# Changing a nanobody against a LysR-family regulator, residue by residue

The target was a LysR-family transcriptional regulator from Pseudomonadota, possibly a single domain of it.

Target sequence: MSLTLRQVRYFVATAEIGQISQAAIHLNISQSAVTTAIKELEGMLGTLLFQRSAQGMSLTEAGRHFLNRAYVILRSVDDALNSPQA

Starting nanobody, numbered sequentially like the target: QVQLQESGGGLVQPGGSLRLSCAASGRTSGVTRLGWFRQAPGKGREFVASIVWEIDYTDYTDSVKGRFTISRDNAKNTMYLQMNNLKPEDTATYYCARIFLYGLTVKRLEYGHWGQGTQVTVSS

This is the structural model for those sequences.
């Protein structure tokens, strides 16, 4: 199993919006695609990244740690695509 | 939804300092990513700095690294931009906004509601 940028993107969008249904709308994909990507990530990491809350989904402690890494990953992709700013 | 209000701008000489404030109010269901942007006359709005409230992640555009520091005060629900060693090219209207990342690159960010901005003028 390998980590994909799609999984990282879907995780970040879900974390920022706090609800899978709304993240799916903003990503223009199905809710099942978002849920699948998150479950794949959680399976690779051996831990949950989200937990249920009264307002929807919230990050676990592992989720907060992974979010920091996710931003670094996505920033590095952006730097690669815009090499003068790296 | 999050409502944002900028303050702290002014007129300063080159080499001087200012601290901008972005007071946040309202509700969010997710992680709060806030940023500072600026717009000089006749130019587009450009990214300056961002912070993710719930984790220790900050980012800066190259031209301000080492001179500007973004921070937050959880008790006051306020984000700050400390601007040191100001230069004439920093002259602009400064805005804060909530940022969402939906693509592979940060250049395709979506933004929440923009405030009215606060003017920073660096002139001798």
């Amino acid at each position: 199993m390998s980590l994909t940028l799609r999984q990282v993107r879907y995780f970040v969008a879900t974390a920022e919006i706090g609800q899978i249904s709304q993240a799916a709308i903003h990503l223009n994909i199905s809710q099942s695609a978002v849920t699948t990507a998150i479950k794949e990530l959680e399976g690779m990491l051996g831990t949950l990244l989200f937990q249920r809350s009264a307002q929807g989904m919230s990050l676990t402690e592992a989720g907060r740690h992974f979010l920091n890494r996710a931003y670094v990953i996505l920033r590095s992709v952006d730097d690669a695509l815009n090499s003068p700013q790296a | 939804q999050v409502q944002l209000q900028e303050s702290g701008g002014g007129l300063v000489q080159p080499g001087g300092s200012l601290r901008l404030s972005c007071a946040a109010s309202g509700r969010t269901s997710g992680v709060t990513r806030l940023g500072w942007f600026r717009q000089a006359p006749g130019k587009g709005r450009e990214f300056v700095a961002s912070i993710v409230w719930e984790i220790d992640y900050t980012d800066y555009t190259d031209s301000v690294k080492g001179r500007f520091t973004i921070s937050r005060d959880n008790a006051k629900n306020t984000m700050y931009l400390q601007m040191n060693n100001l230069k004439p090219e920093d002259t602009a209207t400064y805005y804060c906004a909530r940022i969402f990342l939906y693509g592979l690159t940060v250049k395709r960010l979506e933004y929440g509601h923009w405030g009215q901005g606060t003017q920073v003028t660096v002139s001798s």

All structures and effects described here came from calculation, and none was measured in an experiment.

## Gly30→Tyr

Let's begin in the nanobody's CDR1, with the starting sequence as our reference. Gly30, which lay lightly against the target's Ala15, Glu16, Ile17 and Gly18, became tyrosine.

Predicted binding was reduced, and the design had no reliable binding pose. Glycine takes almost no room and allows unusual backbone angles, so a large ring may simply not have fitted.

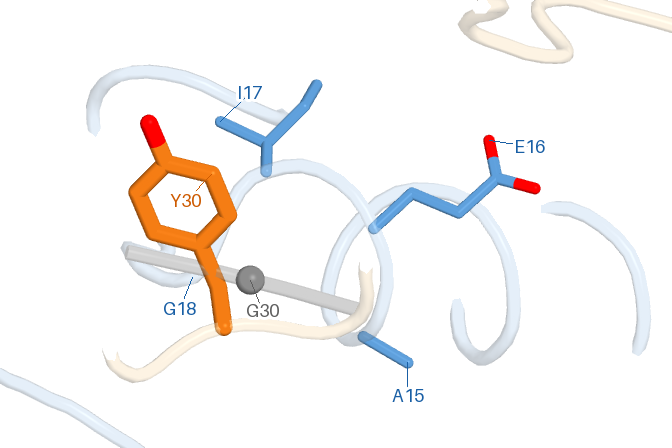
Gly30→Tyr beside target Ala15, Glu16, Ile17 and Gly18, with the old side chain gray, the new one orange and target residues blue. These views use one predicted model apiece and draw its polar contacts as dashes; the description keeps to bonds found in a majority of the models.

## Leu104→Gln

Over in CDR3, Leu104 rested against the target's Arg9. This design put a polar glutamine there.

The change was predicted to be tolerated. Glutamine only grazed Arg9 and the binder's Val31 left target Leu59, but the backbone of binder Gly103 gained a hydrogen bond to Arg9. Those shifts may have balanced out.

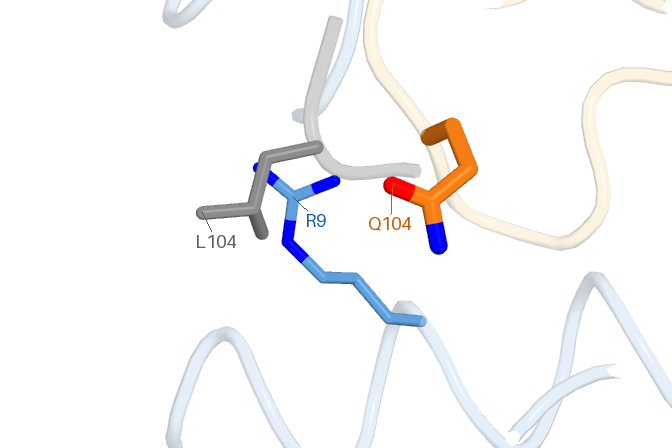
Leu104→Gln near target Arg9, with the old binder overlaid on the new pose.

## Thr28→Gln

Back in CDR1, glutamine replaced Thr28, which had no lasting contact with the target.

Predicted binding was unchanged. Glutamine found no partner either, as you might expect if this position lay outside the interface.

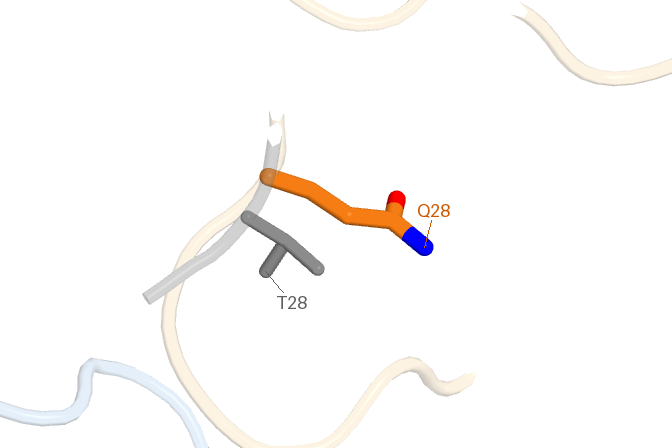
Thr28→Gln, with no target residue near enough to draw.

## Gly30→Arg

Now we return to the binder's Gly30, beside target residues Ala15 to Gly18, this time changing it to arginine.

The calculation disfavored it. Arginine formed a hydrogen bond to the backbone of target Ile17, but its neighbor Ser29 lost its own bond to that backbone. Taken with the tyrosine result, this suggested that the loop had little room for bulk here. The starting sequence remained the reference.

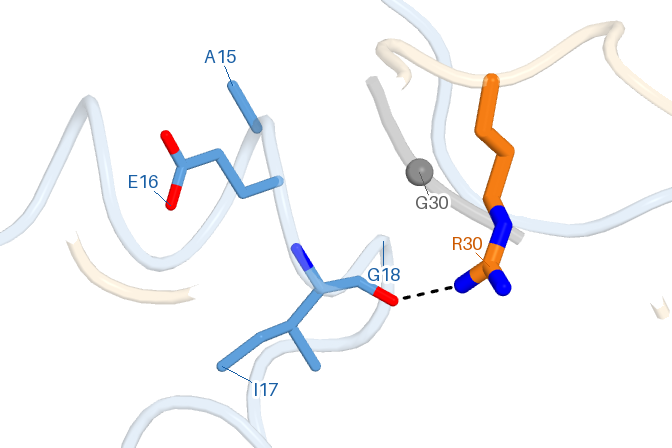
Gly30→Arg beside target Ala15, Glu16, Ile17 and Gly18.

## Arg33→Pro

Further along CDR1, Arg33 leaned on the target's Tyr71. It was changed to proline.

This was expected to enhance affinity, and the design became the reference. Proline sat against target Glu16 instead. Meanwhile the binder's Tyr102 moved off target His26 and onto Val12 and Leu27, and binder Val31 lost touch with Leu59. A compact, rigid residue may have steadied the loop and let CDR3 settle onto a hydrophobic patch.

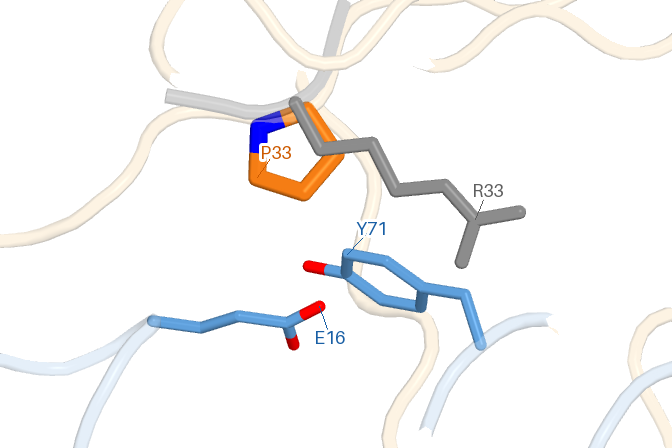
Arg33→Pro with target Glu16 and Tyr71.

## Val106→Arg

In CDR3, Val106 lay against the target's Asp78 and hydrogen-bonded to it through its backbone. Arginine took its place.

The modelled interaction got stronger. Arginine formed a salt bridge with Asp78, although it also came near the target's positive Arg75. Elsewhere, binder Phe100 picked up target Ile17, and binder Leu104 picked up Val77. Giving an acidic surface a positive partner probably outweighed the repulsion. Arg106 joined Pro33 in the reference.

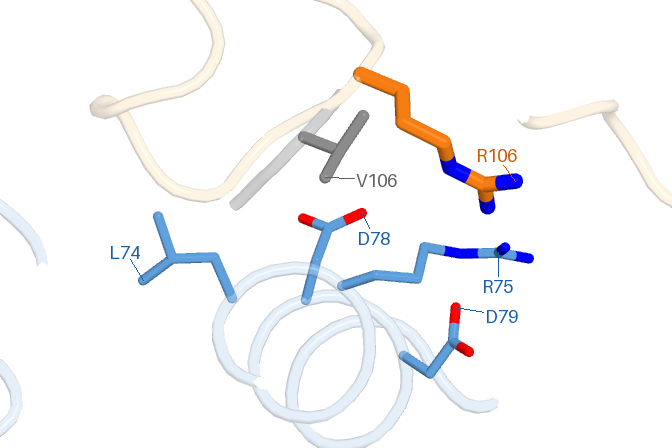
Val106→Arg with target Leu74, Arg75, Asp78 and Asp79.

## Ile55→Val

Let's turn to CDR2, where Ile55 nestled among Arg64, Leu67, Asn68 and Tyr71 on a target helix. Changing it to valine removed a single carbon.

Predicted binding was improved. Valine kept all those partners and added a backbone hydrogen bond to Asn68, while the binder's Tyr111 came to rest on target His26. The shorter side chain may have let the loop sit closer. The reference now carried Pro33, Val55 and Arg106.

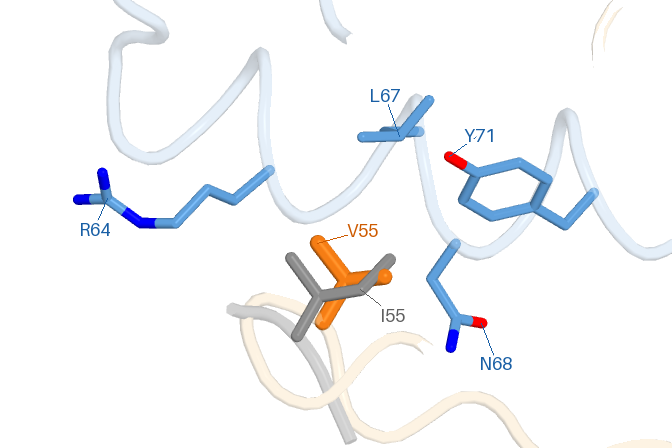
Ile55→Val among target Arg64, Leu67, Asn68 and Tyr71.

## Tyr102→Trp

In this reference, Tyr102 of CDR3 covered the target's Val12, Ala13 and Leu27, with a backbone hydrogen bond to Arg9. It was enlarged to tryptophan.

The calculation showed no real preference, so tyrosine stayed. Tryptophan preserved those contacts and also pressed against target Arg9 and His26, but binder Phe100 came away from Ile17. The patch apparently accepted a bigger ring without rewarding it.

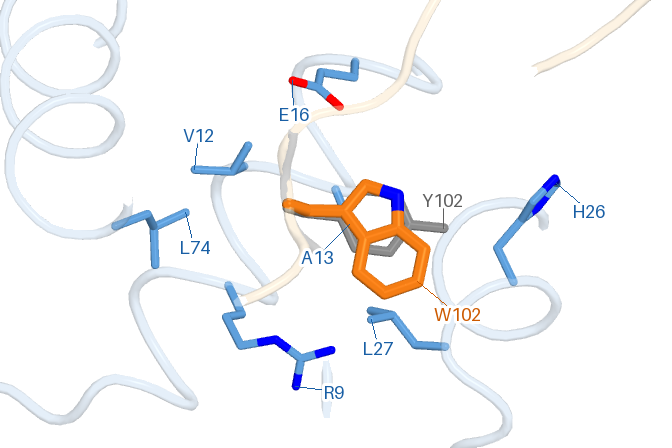
Tyr102→Trp with target Arg9, Val12, Ala13, His26 and Leu27 among the surrounding residues.

## Tyr57→Lys

Tyr57 in CDR2 lay across the target's Tyr71 and Val72. Here it became lysine.

The change was predicted to be severely damaging. Lysine only brushed target Asn68, Tyr71 and Val72. The binder's Val55 lost both its bond to Asn68 and its packing on Tyr71, and its Val31 left Ala15, although its Tyr102 reached His26. A flexible, charged chain was probably a poor substitute for a broad ring that also supported its neighbors.

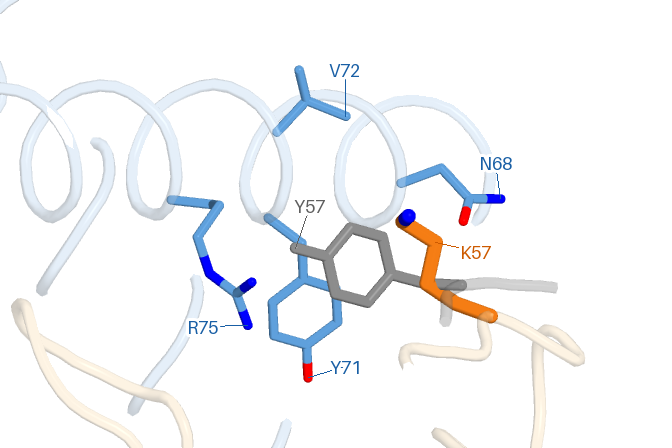
Tyr57→Lys with target Asn68, Tyr71, Val72 and Arg75.

## Lys107→Arg

Lys107 in CDR3 had hydrogen-bonded to target Asn82 at the start, but had no stable contact in the reference. It was swapped for arginine.

Predicted binding stayed about the same. Arginine just reached target Asp78, and the loop rearranged. Binder Leu104 moved from Arg9 toward Arg75 and Asp78, and the backbone of binder Tyr102 bonded to Glu16. Arg106 lost its bridge to Asp78 but also its unfavorable closeness to Arg75, so gains and losses may have cancelled.

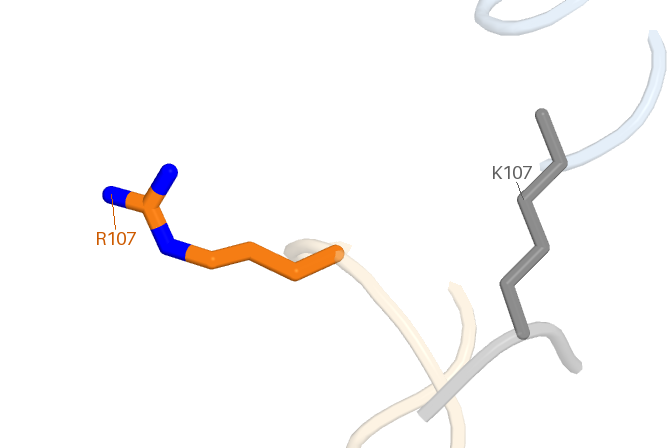
Lys107→Arg, with the old binder overlaid on the new pose and no target residue near enough to draw.

## Leu104→Gln, in a different background

The binder's Leu104 now touched target Val77 as well as Arg9, and glutamine was tried in this setting.

Again the change was predicted to be tolerated. Glutamine made only a glancing contact with target Asp78, and binder Val31 lost its packing on Ala15. Leucine's contacts apparently contributed little.

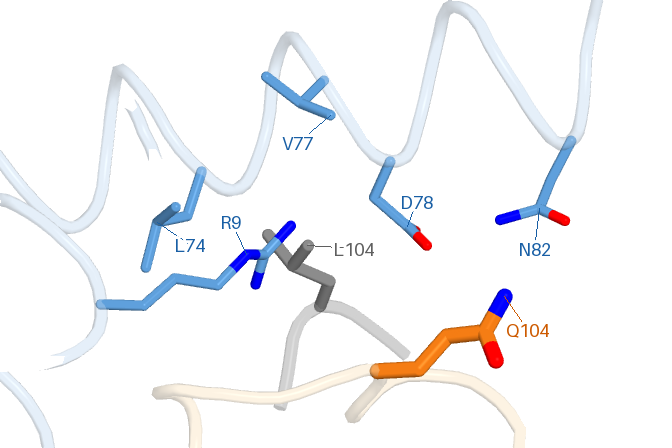
Leu104→Gln with target Arg9, Leu74, Val77, Asp78 and Asn82.

## Leu104→Phe

What about a larger hydrophobic residue? The same binder leucine, lying on target Arg9 and Val77, was changed to phenylalanine.

The modelled interaction was neither stronger nor weaker. The ring kept both partners and added target Leu74. Since polar and aromatic replacements came out alike, this looked like a permissive position, and leucine was retained.

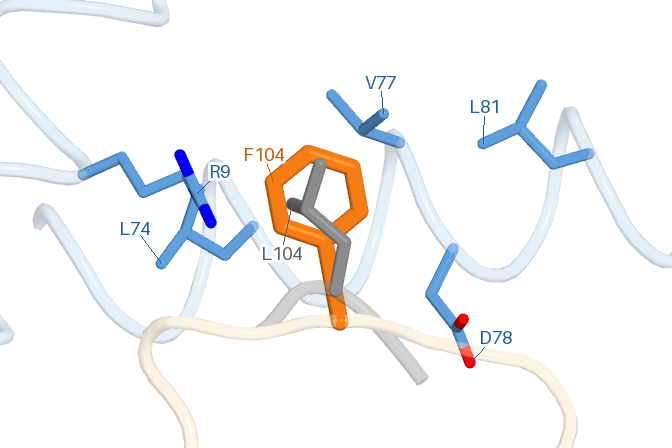
Leu104→Phe with target Arg9, Leu74, Val77, Asp78 and Leu81.

## Asp59→Thr

In CDR2, Asp59 lay against the target's Arg75 and formed a salt bridge with it. This design substituted threonine.

That was expected to reduce affinity. Threonine still touched Arg75 but could not pair with its charge, and a new hydrogen bond from binder Tyr57 to the backbone of target Tyr71 did not make up the difference. The negative charge was most likely what mattered.

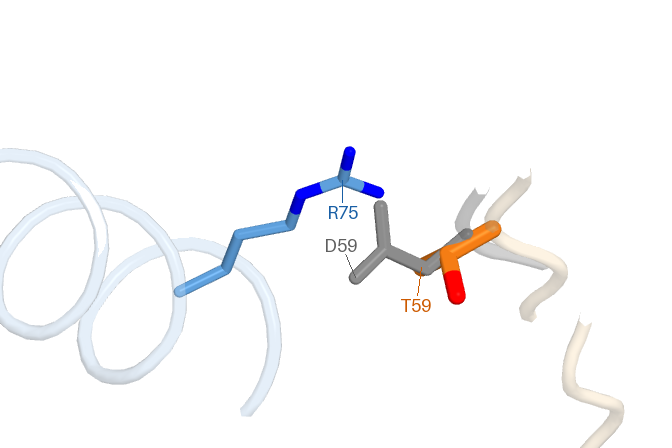
Asp59→Thr beside target Arg75.

## Tyr57→Ile

We come back to the binder's Tyr57, on target Tyr71 and Val72, now changed to the hydrophobic isoleucine.

The calculation strongly disfavored it. Isoleucine touched Asn68 and Tyr71 but missed Val72. Over in CDR3, Arg106 lost the salt bridges it made in the reference to target Asp78 and Asp79, and Tyr111 left His26. Considering lysine too, hydrophobicity alone seemed insufficient: the position probably needed tyrosine's reach and flat shape.

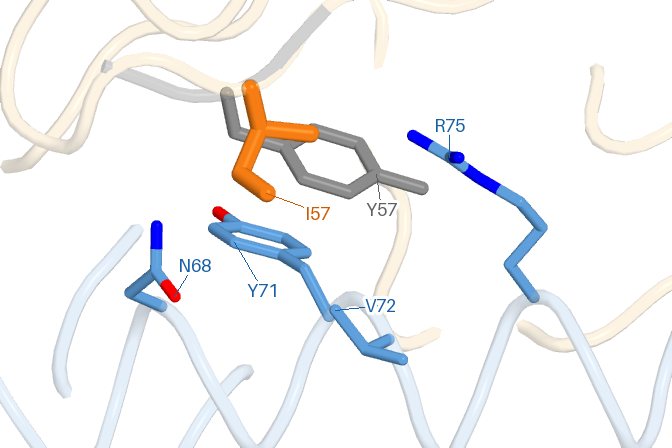
Tyr57→Ile with target Asn68, Tyr71, Val72 and Arg75.

## Pro33→Asp

Pro33 in CDR1 sat against the target's Glu16. It was replaced with aspartate.

Predicted binding fell sharply, and no dependable pose emerged. Without one we can only infer the cause, but aspartate would have brought a negative charge near Glu16 while giving up proline's rigidity. Charge was unlikely to be the whole story at this position, since proline had also outperformed the positive arginine.

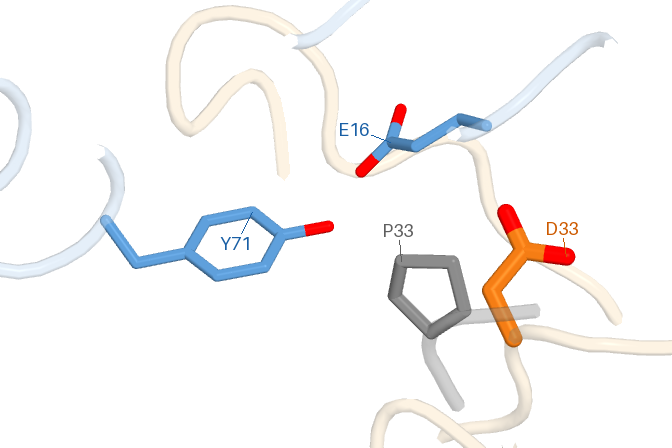
Pro33→Asp with target Glu16 and Tyr71.

## Tyr102→Phe

This change removed the hydroxyl from the binder's Tyr102, whose ring covered target Val12, Ala13 and Leu27 while its backbone bonded to Arg9.

Predicted binding was essentially unchanged. Phenylalanine reproduced all of those contacts, though binder Tyr111 slipped off His26. The hydroxyl therefore seemed dispensable.

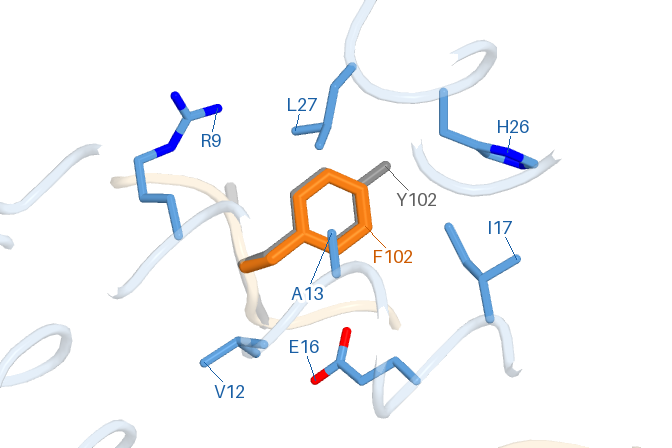
Tyr102→Phe with target Arg9, Val12, Ala13 and Leu27 among the surrounding residues.

## Gly103→Arg

Next door in CDR3, Gly103 was in faint contact with the target's Arg9. It became arginine.

The calculation was indifferent. Arginine only skimmed target His26, while binder Tyr102 gained Ile17 and binder Tyr111 lost His26. Unlike Gly30, this glycine apparently had room for a long side chain, though little to gain from one.

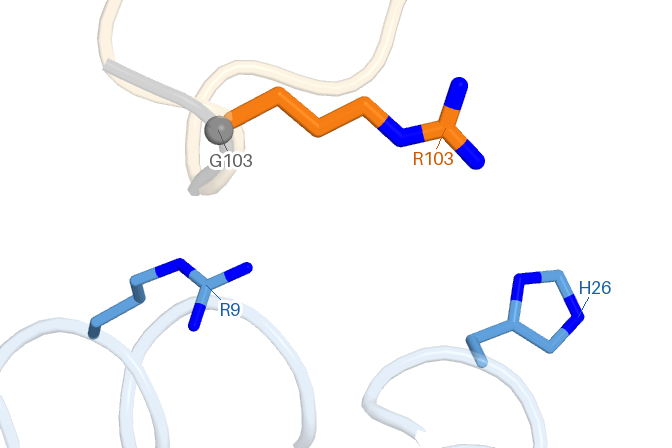
Gly103→Arg with target Arg9 and His26.

## Tyr111→Phe

Tyr111, late in CDR3, rested on the target's His26. It was changed to phenylalanine.

This was predicted to be tolerated. Phenylalanine had no persistent target contact, binder Leu104 left Arg9, and binder Arg106 lost its bridge to Asp78. The contacts did not explain why those losses cost so little.

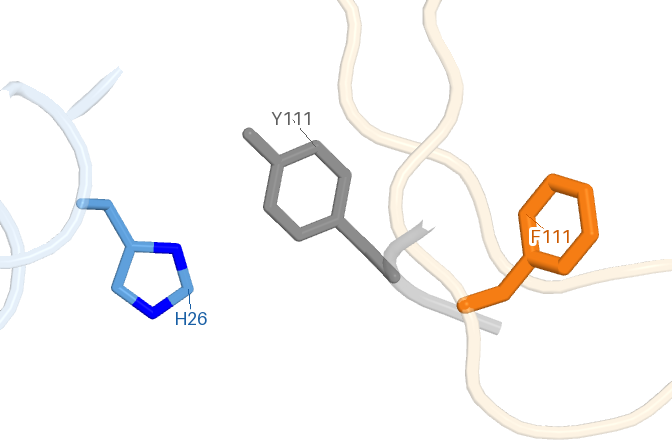
Tyr111→Phe near target His26.

## Tyr102→Arg

Here the binder's Tyr102, with its ring on target Val12, Ala13 and Leu27 and its backbone bonded to Arg9, gave way to arginine.

The modelled interaction got weaker. Arginine abandoned those partners to lie against target His26 and hydrogen-bond to it. Binder Arg106 also lost its bridge to Asp79, and Tyr111 came off His26. Because tyrosine, phenylalanine and tryptophan had performed alike, the likely cost was leaving the hydrophobic patch without a ring to cover it.

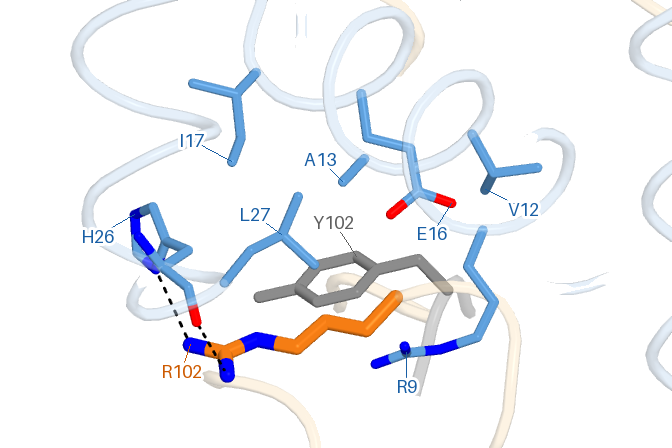
Tyr102→Arg with target Arg9, Val12, Ala13, His26 and Leu27 among the surrounding residues.

## The resulting nanobody

The best design overall carried Arg33→Pro, Ile55→Val and Val106→Arg. Its predicted binding was greatly improved over the start, and its interface was modelled with confidence.

Final sequence: QVQLQESGGGLVQPGGSLRLSCAASGRTSGVTPLGWFRQAPGKGREFVASIVWEVDYTDYTDSVKGRFTISRDNAKNTMYLQMNNLKPEDTATYYCARIFLYGLTRKRLEYGHWGQGTQVTVSS

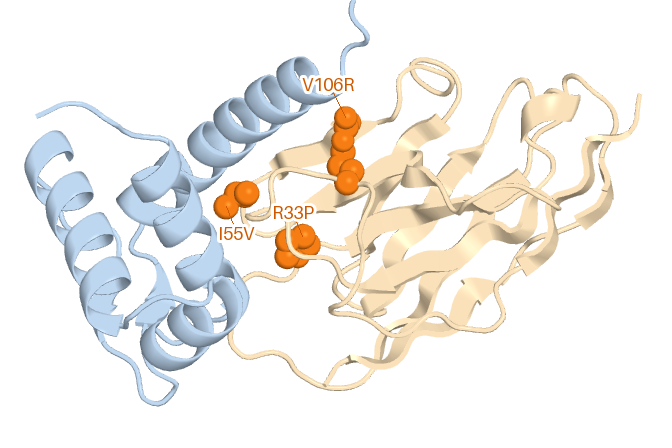
The whole final complex, with the target pale blue, the binder pale orange and the side chains that differ from the start as orange spheres.

## What this target wants from a binder

So what should we take away? Along the target helix bearing Tyr71, the predictions favored a compact valine at binder position 55 and tyrosine at 57, where replacement by lysine or isoleucine was very costly. They also favored complementary charges: aspartate at binder position 59 for target Arg75, and arginine at 106 for Asp78 and Asp79, although those latter bridges were sometimes lost without penalty.

Around target Ala15 to Ile17, the calculations preferred a small glycine at binder position 30 and proline at 33. The binder's Ser29, Val31, Arg98 and Leu101 made hydrogen bonds to this stretch, but were never varied. For the target's Val12, Ala13 and Leu27, any of the aromatic rings tried at binder position 102 served about equally. Binder positions 28, 103, 104, 107 and 111 accepted the changes tried, without predicted benefit.

The predictions argued against bulk at binder position 30, an acid at 33, removing the charge at 59, and giving up the ring at 57 or 102.